Student: What is the target?

Tutor: It is an HMA (heavy-metal-associated) domain-containing protein from Flavobacterium, possibly just one domain of it.

Student: Here is its sequence: MRTTIKRQIPVLQMGCASCANKIASKVQVLNGIVSAEVNYASAMLSLEFFPKIITLSEVQKAVQDAGYDLFIEEGANENKTLSSIQEEN

And the starting nanobody, numbered sequentially along the chain: QVQLQESGGGLVQPGGSLRLSCAASGTTVEYNPHGWYRQAPGKERELVASIFYNGGTAYAESVEGRFTISRDNVKNTLYLQMNSLKPEDTAMYYCRDNFYRSWGQGTQVTVSS

Modelled complex:
């Protein structure tokens, strides 16, 4: 059983390369985040975090407060099924 | 640019203690997230302990209650106090700056009678 979770999450409303660093810096200071990296070219947030300490909803809120957004799959904060994730995209 | 140098590893008997140090330059242990990781032969590198920007900490289940991560912001140094060591704690221990994603070279911890 793993102590942390790793996720790749699309970043929305990111219009510049310097925005990637701003988003990463905002997320990495949250309690429970091990690491956060934003790749501008792929528009992806690579995230490792302690699920007992922080949820994806809380990460999304912090990104929204900075003026951007994350594309979190339907009901991600409510635990979607694996088959639903595989079929949608 | 980022340089991380671990020290304090060694051979210790079960139940013993060690304190690992990680001297950092090119980054700040206060502002950038840091952690301790370990890798036993033939196993994946695993997270042992994290310290967050606000000073909060989190640990792997296998070490919680026995290990304590801390930092000295003046010396720019990260620490891992390891108590009640077990043979299963034997591994190469690495310090990591998780903002720049830089690794130290590691320090060996061997717990054996």
């Amino acid at each position: 059983m793993r102590t942390t979770i790793k996720r790749q999450i699309p970043v929305l409303q990111m219009g510049c390369a310097s925005c990637a660093n701003k988003i990463a810096s905002k997320v990495q200071v949250l309690n429970g985040i091990v690491s956060a990296e934003v790749n501008y070219a792929s528009a992806m947030l690579s995230l490792e975090f302690f699920p007992k300490i922080i949820t994806l909803s809380e990460v999304q809120k912090a990104v929204q407060d900075a003026g951007y957004d994350l594309f979190i799959e339907e009901g991600a904060n409510e635990n979607k099924t694996l088959s639903s994730i595989q079929e949608e995209n | 640019q980022v340089q991380l140098q671990e020290s304090g590893g060694g051979l210790v008997q079960p139940g013993g203690s060690l304190r690992l140090s990680c001297a950092a330059s090119g980054t700040t242990v206060e502002y950038n997230p840091h952690g301790w990781y370990r890798q036993a032969p033939g196993k994946e590198r695993e997270l042992v302990a994290s310290i967050f920007y606000n000073g909060g900490t989190a640990y792997a289940e296998s070490v919680e209650g026995r290990f304590t991560i801390s930092r000295d912001n003046v010396k720019n140094t990260l620490y891992l106090q390891m108590n009640s060591l077990k043979p299963e704690d034997t591994a190469m221990y690495y310090c990591r700056d998780n903002f720049y994603r830089s690794w130290g070279q590691g320090t060996q911890v061997t717990v054996s009678s």

Where does it sit?

Tutor: It covers a helix end, a loop and a strand, from target Gln28 to Val34, plus nearby Phe50, Lys52 and Ile53. All structures and changes in binding here are predictions, not measurements. Each nanobody mutant is compared with the reference, the best design so far.

Student: What does Phe52Tyr + Asn98Gly do?

Tutor: Phe52, in CDR2, lies against target Asn31, Gly32, Ile33, Phe50 and Ile53. Asn98, in CDR3, touches target Val34 and hydrogen-bonds to its backbone. The mutant is a poorer predicted binder, with no reliable pose. Either the added hydroxyl or the lost side chain could be responsible.

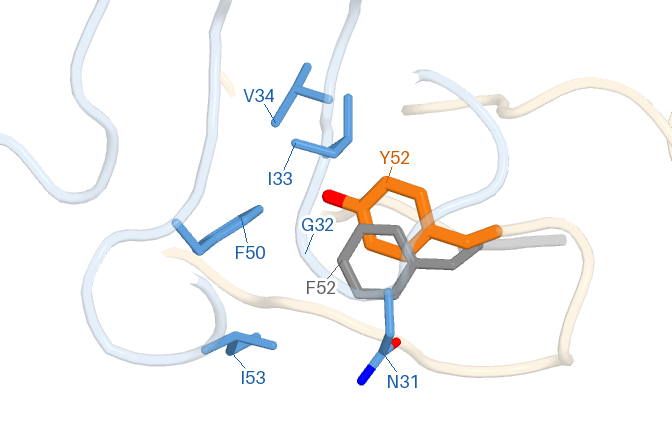
Phe52Tyr overlaid on the earlier pose near target Asn31, Phe50 and Ile53, with the old side chain gray, the new one orange and target residues blue. These views use one predicted model apiece and draw its polar contacts as dashes; only those that persist from model to model count as bonds in the text.

Student: And Ala58Gly?

Tutor: Ala58, in CDR2, rests on target Phe50. The swap is predicted to stabilize the complex and becomes the reference. Glycine only grazes Phe50 and Ile53, so perhaps losing the methyl eases crowding or frees the backbone.

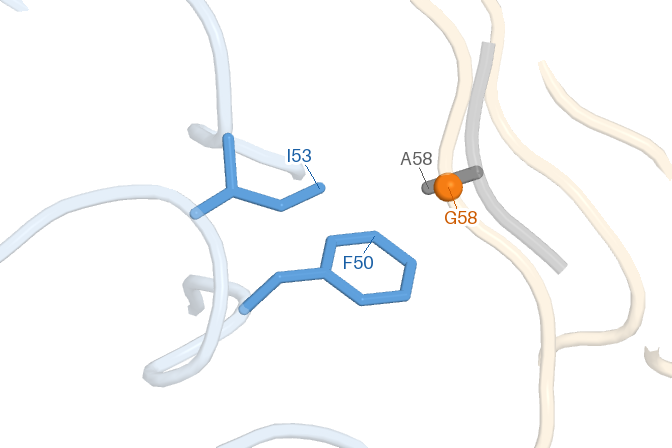
Ala58Gly beside target Phe50 and Ile53.

Student: What about Asn54Leu + Phe99Asn?

Tutor: Asn54, in CDR2, brushes target Asn31, and Phe99, in CDR3, brushes target Gln28. The mutant scores level with the reference, which stays. Leu54 skims Val29 and Asn31, and Asn99 hydrogen-bonds to Gln28, but framework Leu47 loses target Val34. Gains and losses may cancel.

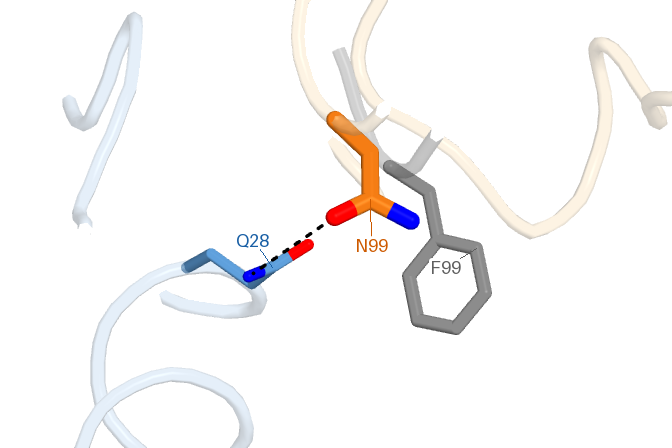
Phe99Asn beside target Gln28.

Student: How does Tyr53Val + Arg101Gly fare?

Tutor: Tyr53, in CDR2, leans on target Val29. Arg101, in CDR3, forms a salt bridge with target Glu37 and a hydrogen bond to the Ala36 backbone. This is a better predicted binder, and both swaps carry forward. Val53 still meets Val29, while Gly101 has no lasting contact. The salt bridge appears dispensable, but the contacts don't explain the gain.

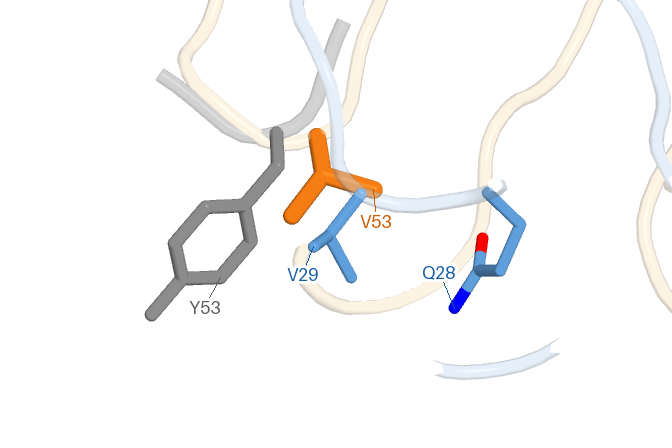
Tyr53Val near target Gln28 and Val29.

Student: What happens with Gly56Pro?

Tutor: Gly56, in CDR2, lightly touches target Asn31. The mutant is less likely to bind, by the model. Proline sits more fully against Asn31, but its ring may restrict a loop that needs glycine's freedom.

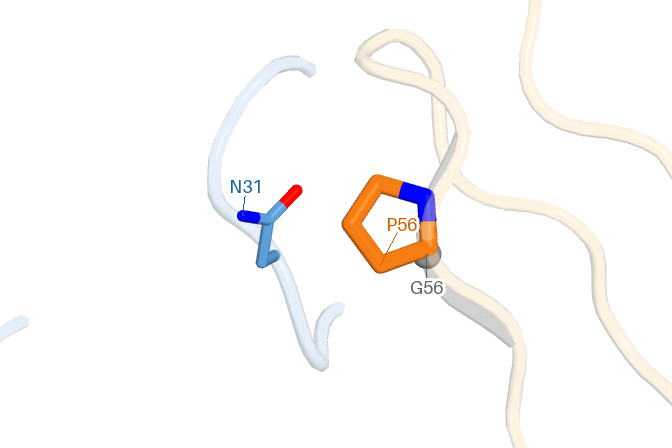
Gly56Pro beside target Asn31.

Student: And Gly56Asn + Gly58Ser?

Tutor: Gly56 grazes target Asn31, and Gly58 grazes target Phe50 and Ile53. The pair scores far below the reference and has no dependable placement. Either position may lack room for a side chain.

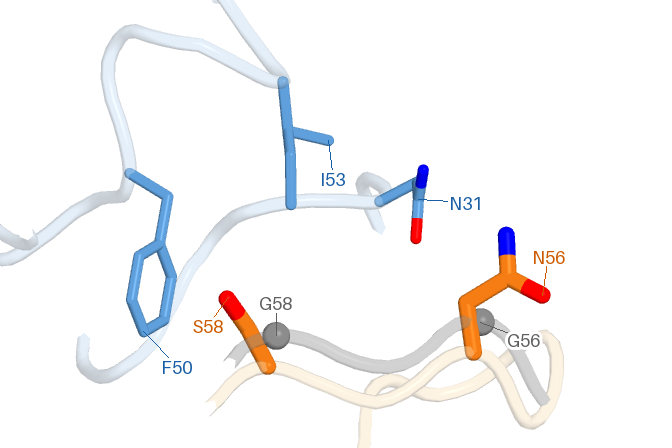
Gly56Asn + Gly58Ser near target Asn31, Phe50 and Ile53.

Student: What of Phe52Leu + Tyr59Asn?

Tutor: Phe52 spans the target's Asn31 loop, Phe50 and Ile53, while Tyr59, in CDR2, just reaches target Thr3 and Phe50. The mutant is expected to be a much weaker binder, and its pose is uncertain. Leucine may not replace a flat ring, though losing Tyr59 could also matter.

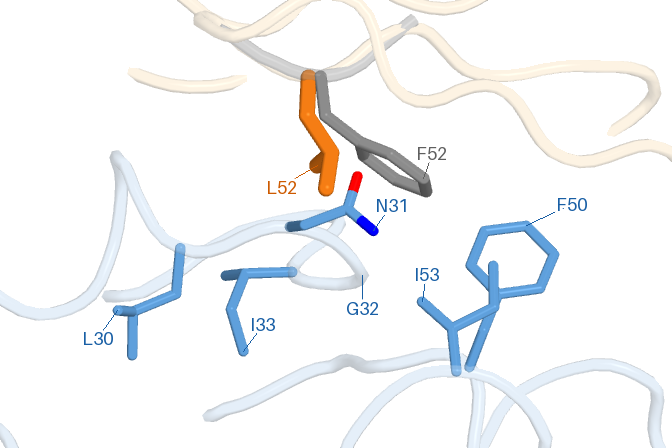
Phe52Leu overlaid on the earlier pose near target Asn31, Ile33 and Phe50.

Student: How about Phe52Pro + Gly58Ala?

Tutor: Both old residues meet target Phe50 and Ile53, Gly58 only faintly. The swaps are predicted to destabilize the complex greatly, leaving no trustworthy pose. Proline probably cannot fill the ring's space, and alanine restores a methyl that was already disfavored.

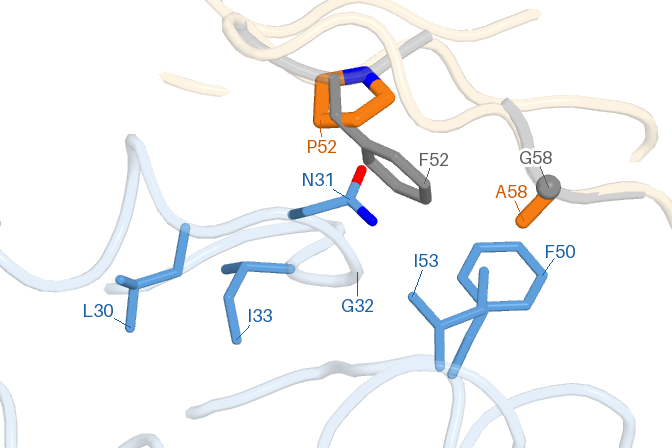
Phe52Pro + Gly58Ala overlaid on the earlier pose near target Asn31, Phe50 and Ile53.

Student: And Phe52Arg alone?

Tutor: The ring's neighbors include nonpolar target Ile33, Phe50 and Ile53. This is a far poorer predicted binder, without a settled pose. Burying a charge there is probably costly, and this time position 52 alone accounts for the loss.

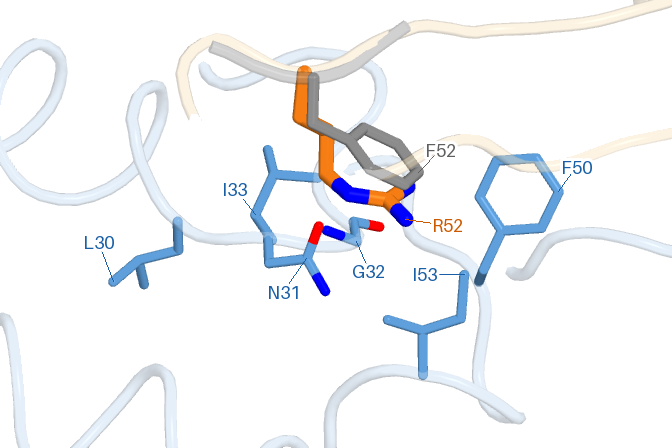
Phe52Arg overlaid on the earlier pose near target Ile33, Phe50 and Ile53.

Student: What does Gly56Pro + Phe99Asp do?

Tutor: Gly56 skims target Asn31, and Phe99 now rests on target Gln28. By the model, the mutant is much less likely to bind, and it cannot be placed reliably. Proline was unfavorable alone, and aspartate may add a charge that lacks a partner.

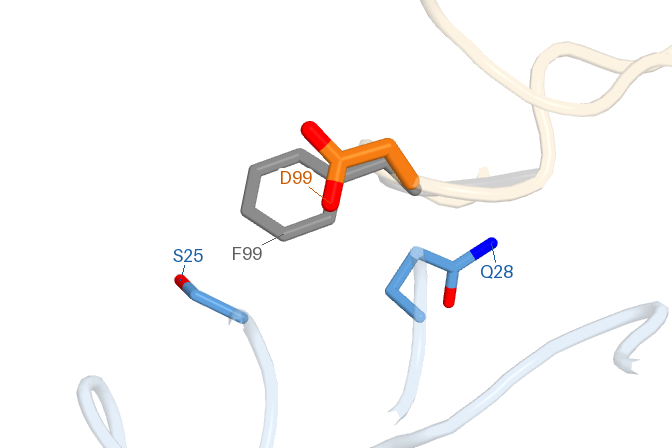
Phe99Asp near target Ser25 and Gln28.

Student: What about Asn98Arg?

Tutor: Asn98 sits against target Val34. The mutant scores far below the reference, with no convincing pose. A long, charged side chain may not fit against that strand.

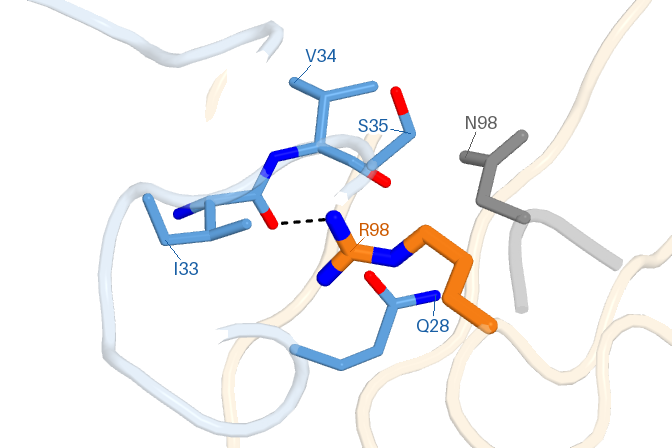
Asn98Arg near target Gln28, Val34 and Ser35.

Student: And Asn98Phe?

Tutor: This replaces the same contact with target Val34. A much weaker binder is expected, again with an uncertain pose. Since charged and nonpolar replacements both fare badly, bulk may be the shared problem.

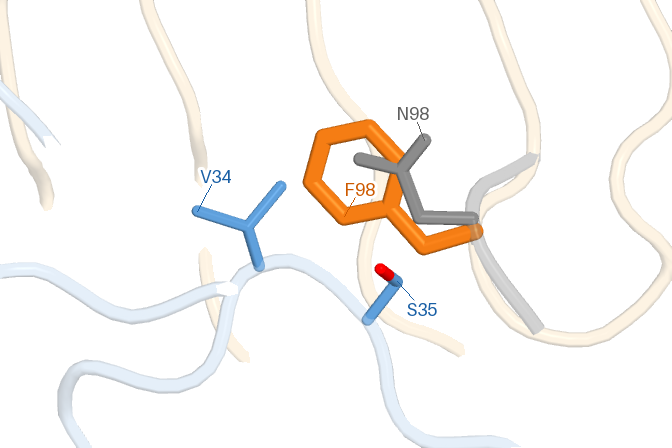
Asn98Phe overlaid on the earlier pose near target Val34 and Ser35.

Student: How does Asn54Leu do by itself?

Tutor: Asn54 currently lies against target Asn31. The swap is predicted to stabilize the complex, giving a new reference. Leucine settles on target Val29, and the nanobody's Gly56 gains a backbone hydrogen bond to Asn31. The nonpolar contact plausibly helps seat the loop. The earlier level result involved a second swap and a different reference.

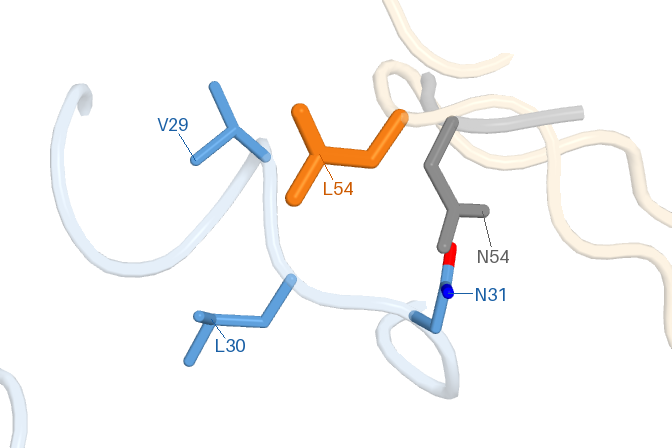
Asn54Leu near target Val29, Leu30 and Asn31.

Student: What of Gly55Leu + Gly58Ser?

Tutor: Gly55, in CDR2, brushes target Asn31, and Gly58 brushes target Phe50 and Ile53. The result is a far poorer predicted binder with no clear placement. Added side chains may crowd or reshape the loop, though neither swap is tested alone.

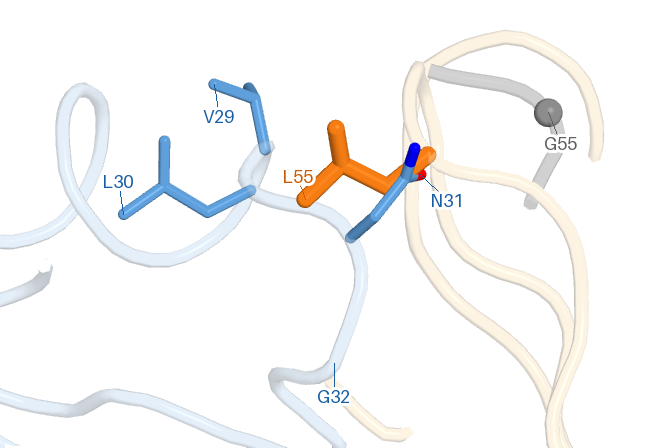
Gly55Leu overlaid on the earlier pose near target Val29 and Asn31.

Student: And Gly55Arg + Thr57Ala?

Tutor: Gly55 has that light contact with target Asn31, and Thr57, in CDR2, has one with target Ile53. The mutant scores far below the reference. Ala57 still grazes Ile53, and backbone hydrogen bonds appear from Arg55 to Asn31 and from framework Glu61 to target Thr3. However, Leu54 leaves Val29 and Gly56 loses its bond to Asn31, suggesting a costly shift of the loop.

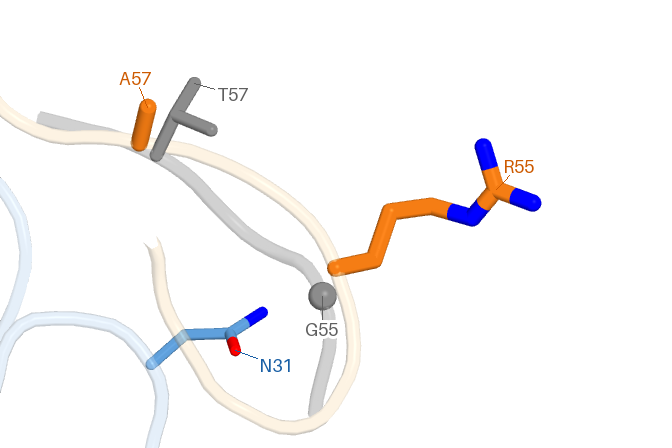
Gly55Arg + Thr57Ala with target Asn31.

Student: What happens with His34Met + Phe99Asn?

Tutor: The nanobody's His34, in CDR1, has no persistent target contact, while Phe99 leans on target Gln28. The mutant is expected to be a stronger binder and becomes the reference. Asn99 keeps that contact and adds a hydrogen bond, as suits two amides. Met34 makes no stable contact but could act indirectly, so neither swap gets sole credit.

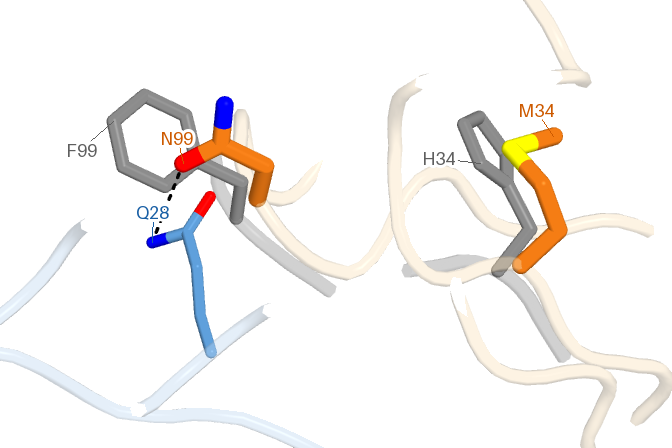
His34Met + Phe99Asn with target Gln28.

Student: What about Gly56Asn alone?

Tutor: The Gly56 backbone hydrogen-bonds to target Asn31. The swap is predicted to destabilize the complex severely. Asn56 touches Asn31 without that bond, and Leu54 loses target Val29. As with proline, the loop probably needs a shape that glycine adopts more easily.

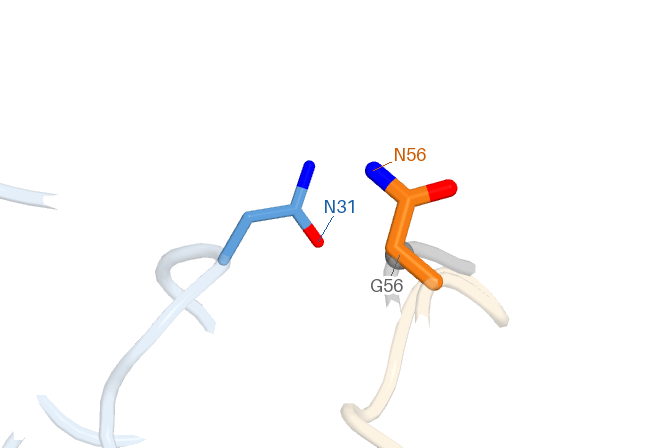
Gly56Asn beside target Asn31.

Student: And Phe52Tyr + Leu54Ile?

Tutor: Phe52 covers the patch from target Asn31 to Ile33, plus Phe50 and Ile53. Leu54 rests on target Val29, and their backbones share a hydrogen bond. The mutant is far less likely to bind, by the model, and has no credible pose. Tyrosine's hydroxyl may not fit, or isoleucine's branching near the backbone may disturb the loop.

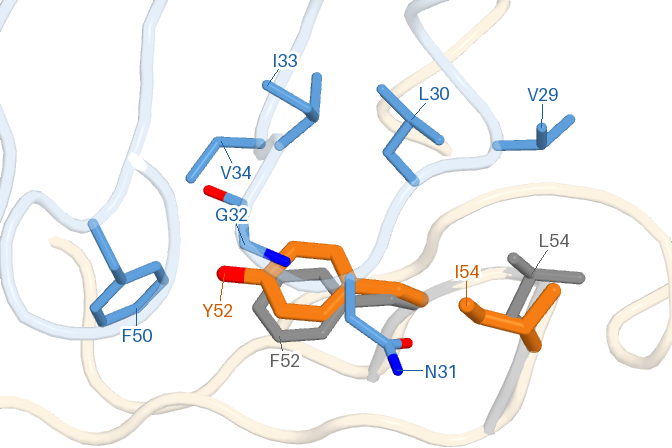
Phe52Tyr + Leu54Ile overlaid on the earlier pose near target Val29, Asn31 and Phe50.

Student: Which design comes out best?

Tutor: The one carrying His34Met + Tyr53Val + Asn54Leu + Ala58Gly + Phe99Asn + Arg101Gly. It is a far better predicted binder than the start, with a confidently modelled interface.

Its sequence is: QVQLQESGGGLVQPGGSLRLSCAASGTTVEYNPMGWYRQAPGKERELVASIFVLGGTGYAESVEGRFTISRDNVKNTLYLQMNSLKPEDTAMYYCRDNNYGSWGQGTQVTVSS

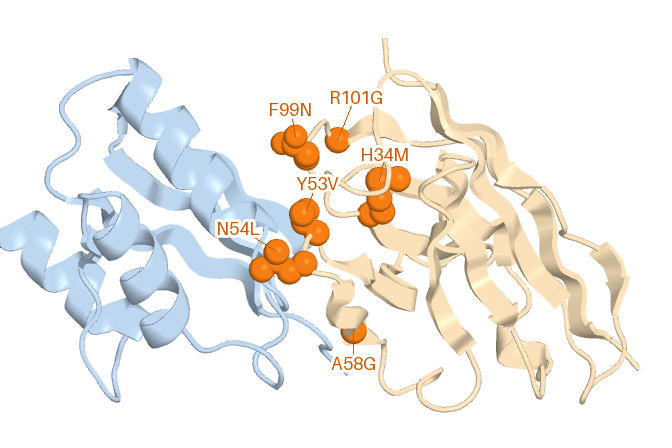
The final complex, with the target pale blue, the nanobody pale orange and the side chains that differ from the start as orange spheres.

Student: So what does this target want from a binder?

Tutor: The predictions favor phenylalanine at nanobody position 52, against the target's Asn31 loop, Phe50 and Ile53. Nanobody Leu47 and Ser50 also cover Phe50, and Glu61 forms a salt bridge with target Lys52. Target Val29 suits aliphatic partners, Val53 and Leu54, while backbone hydrogen bonds from Leu54 to Val29 and from Gly56 to Asn31 appear to anchor CDR2. In CDR3, small amides are favored: Asn98 against target Val34 and, less certainly, Asn99 against target Gln28.

The predictions argue against replacing Phe52, enlarging Asn98, or adding side chains at Gly56 and Gly58. Gly55 is probably best kept too, although it changes only in paired swaps. Above all, they disfavor new contacts that come at the cost of CDR2's fit against target Val29 and Asn31.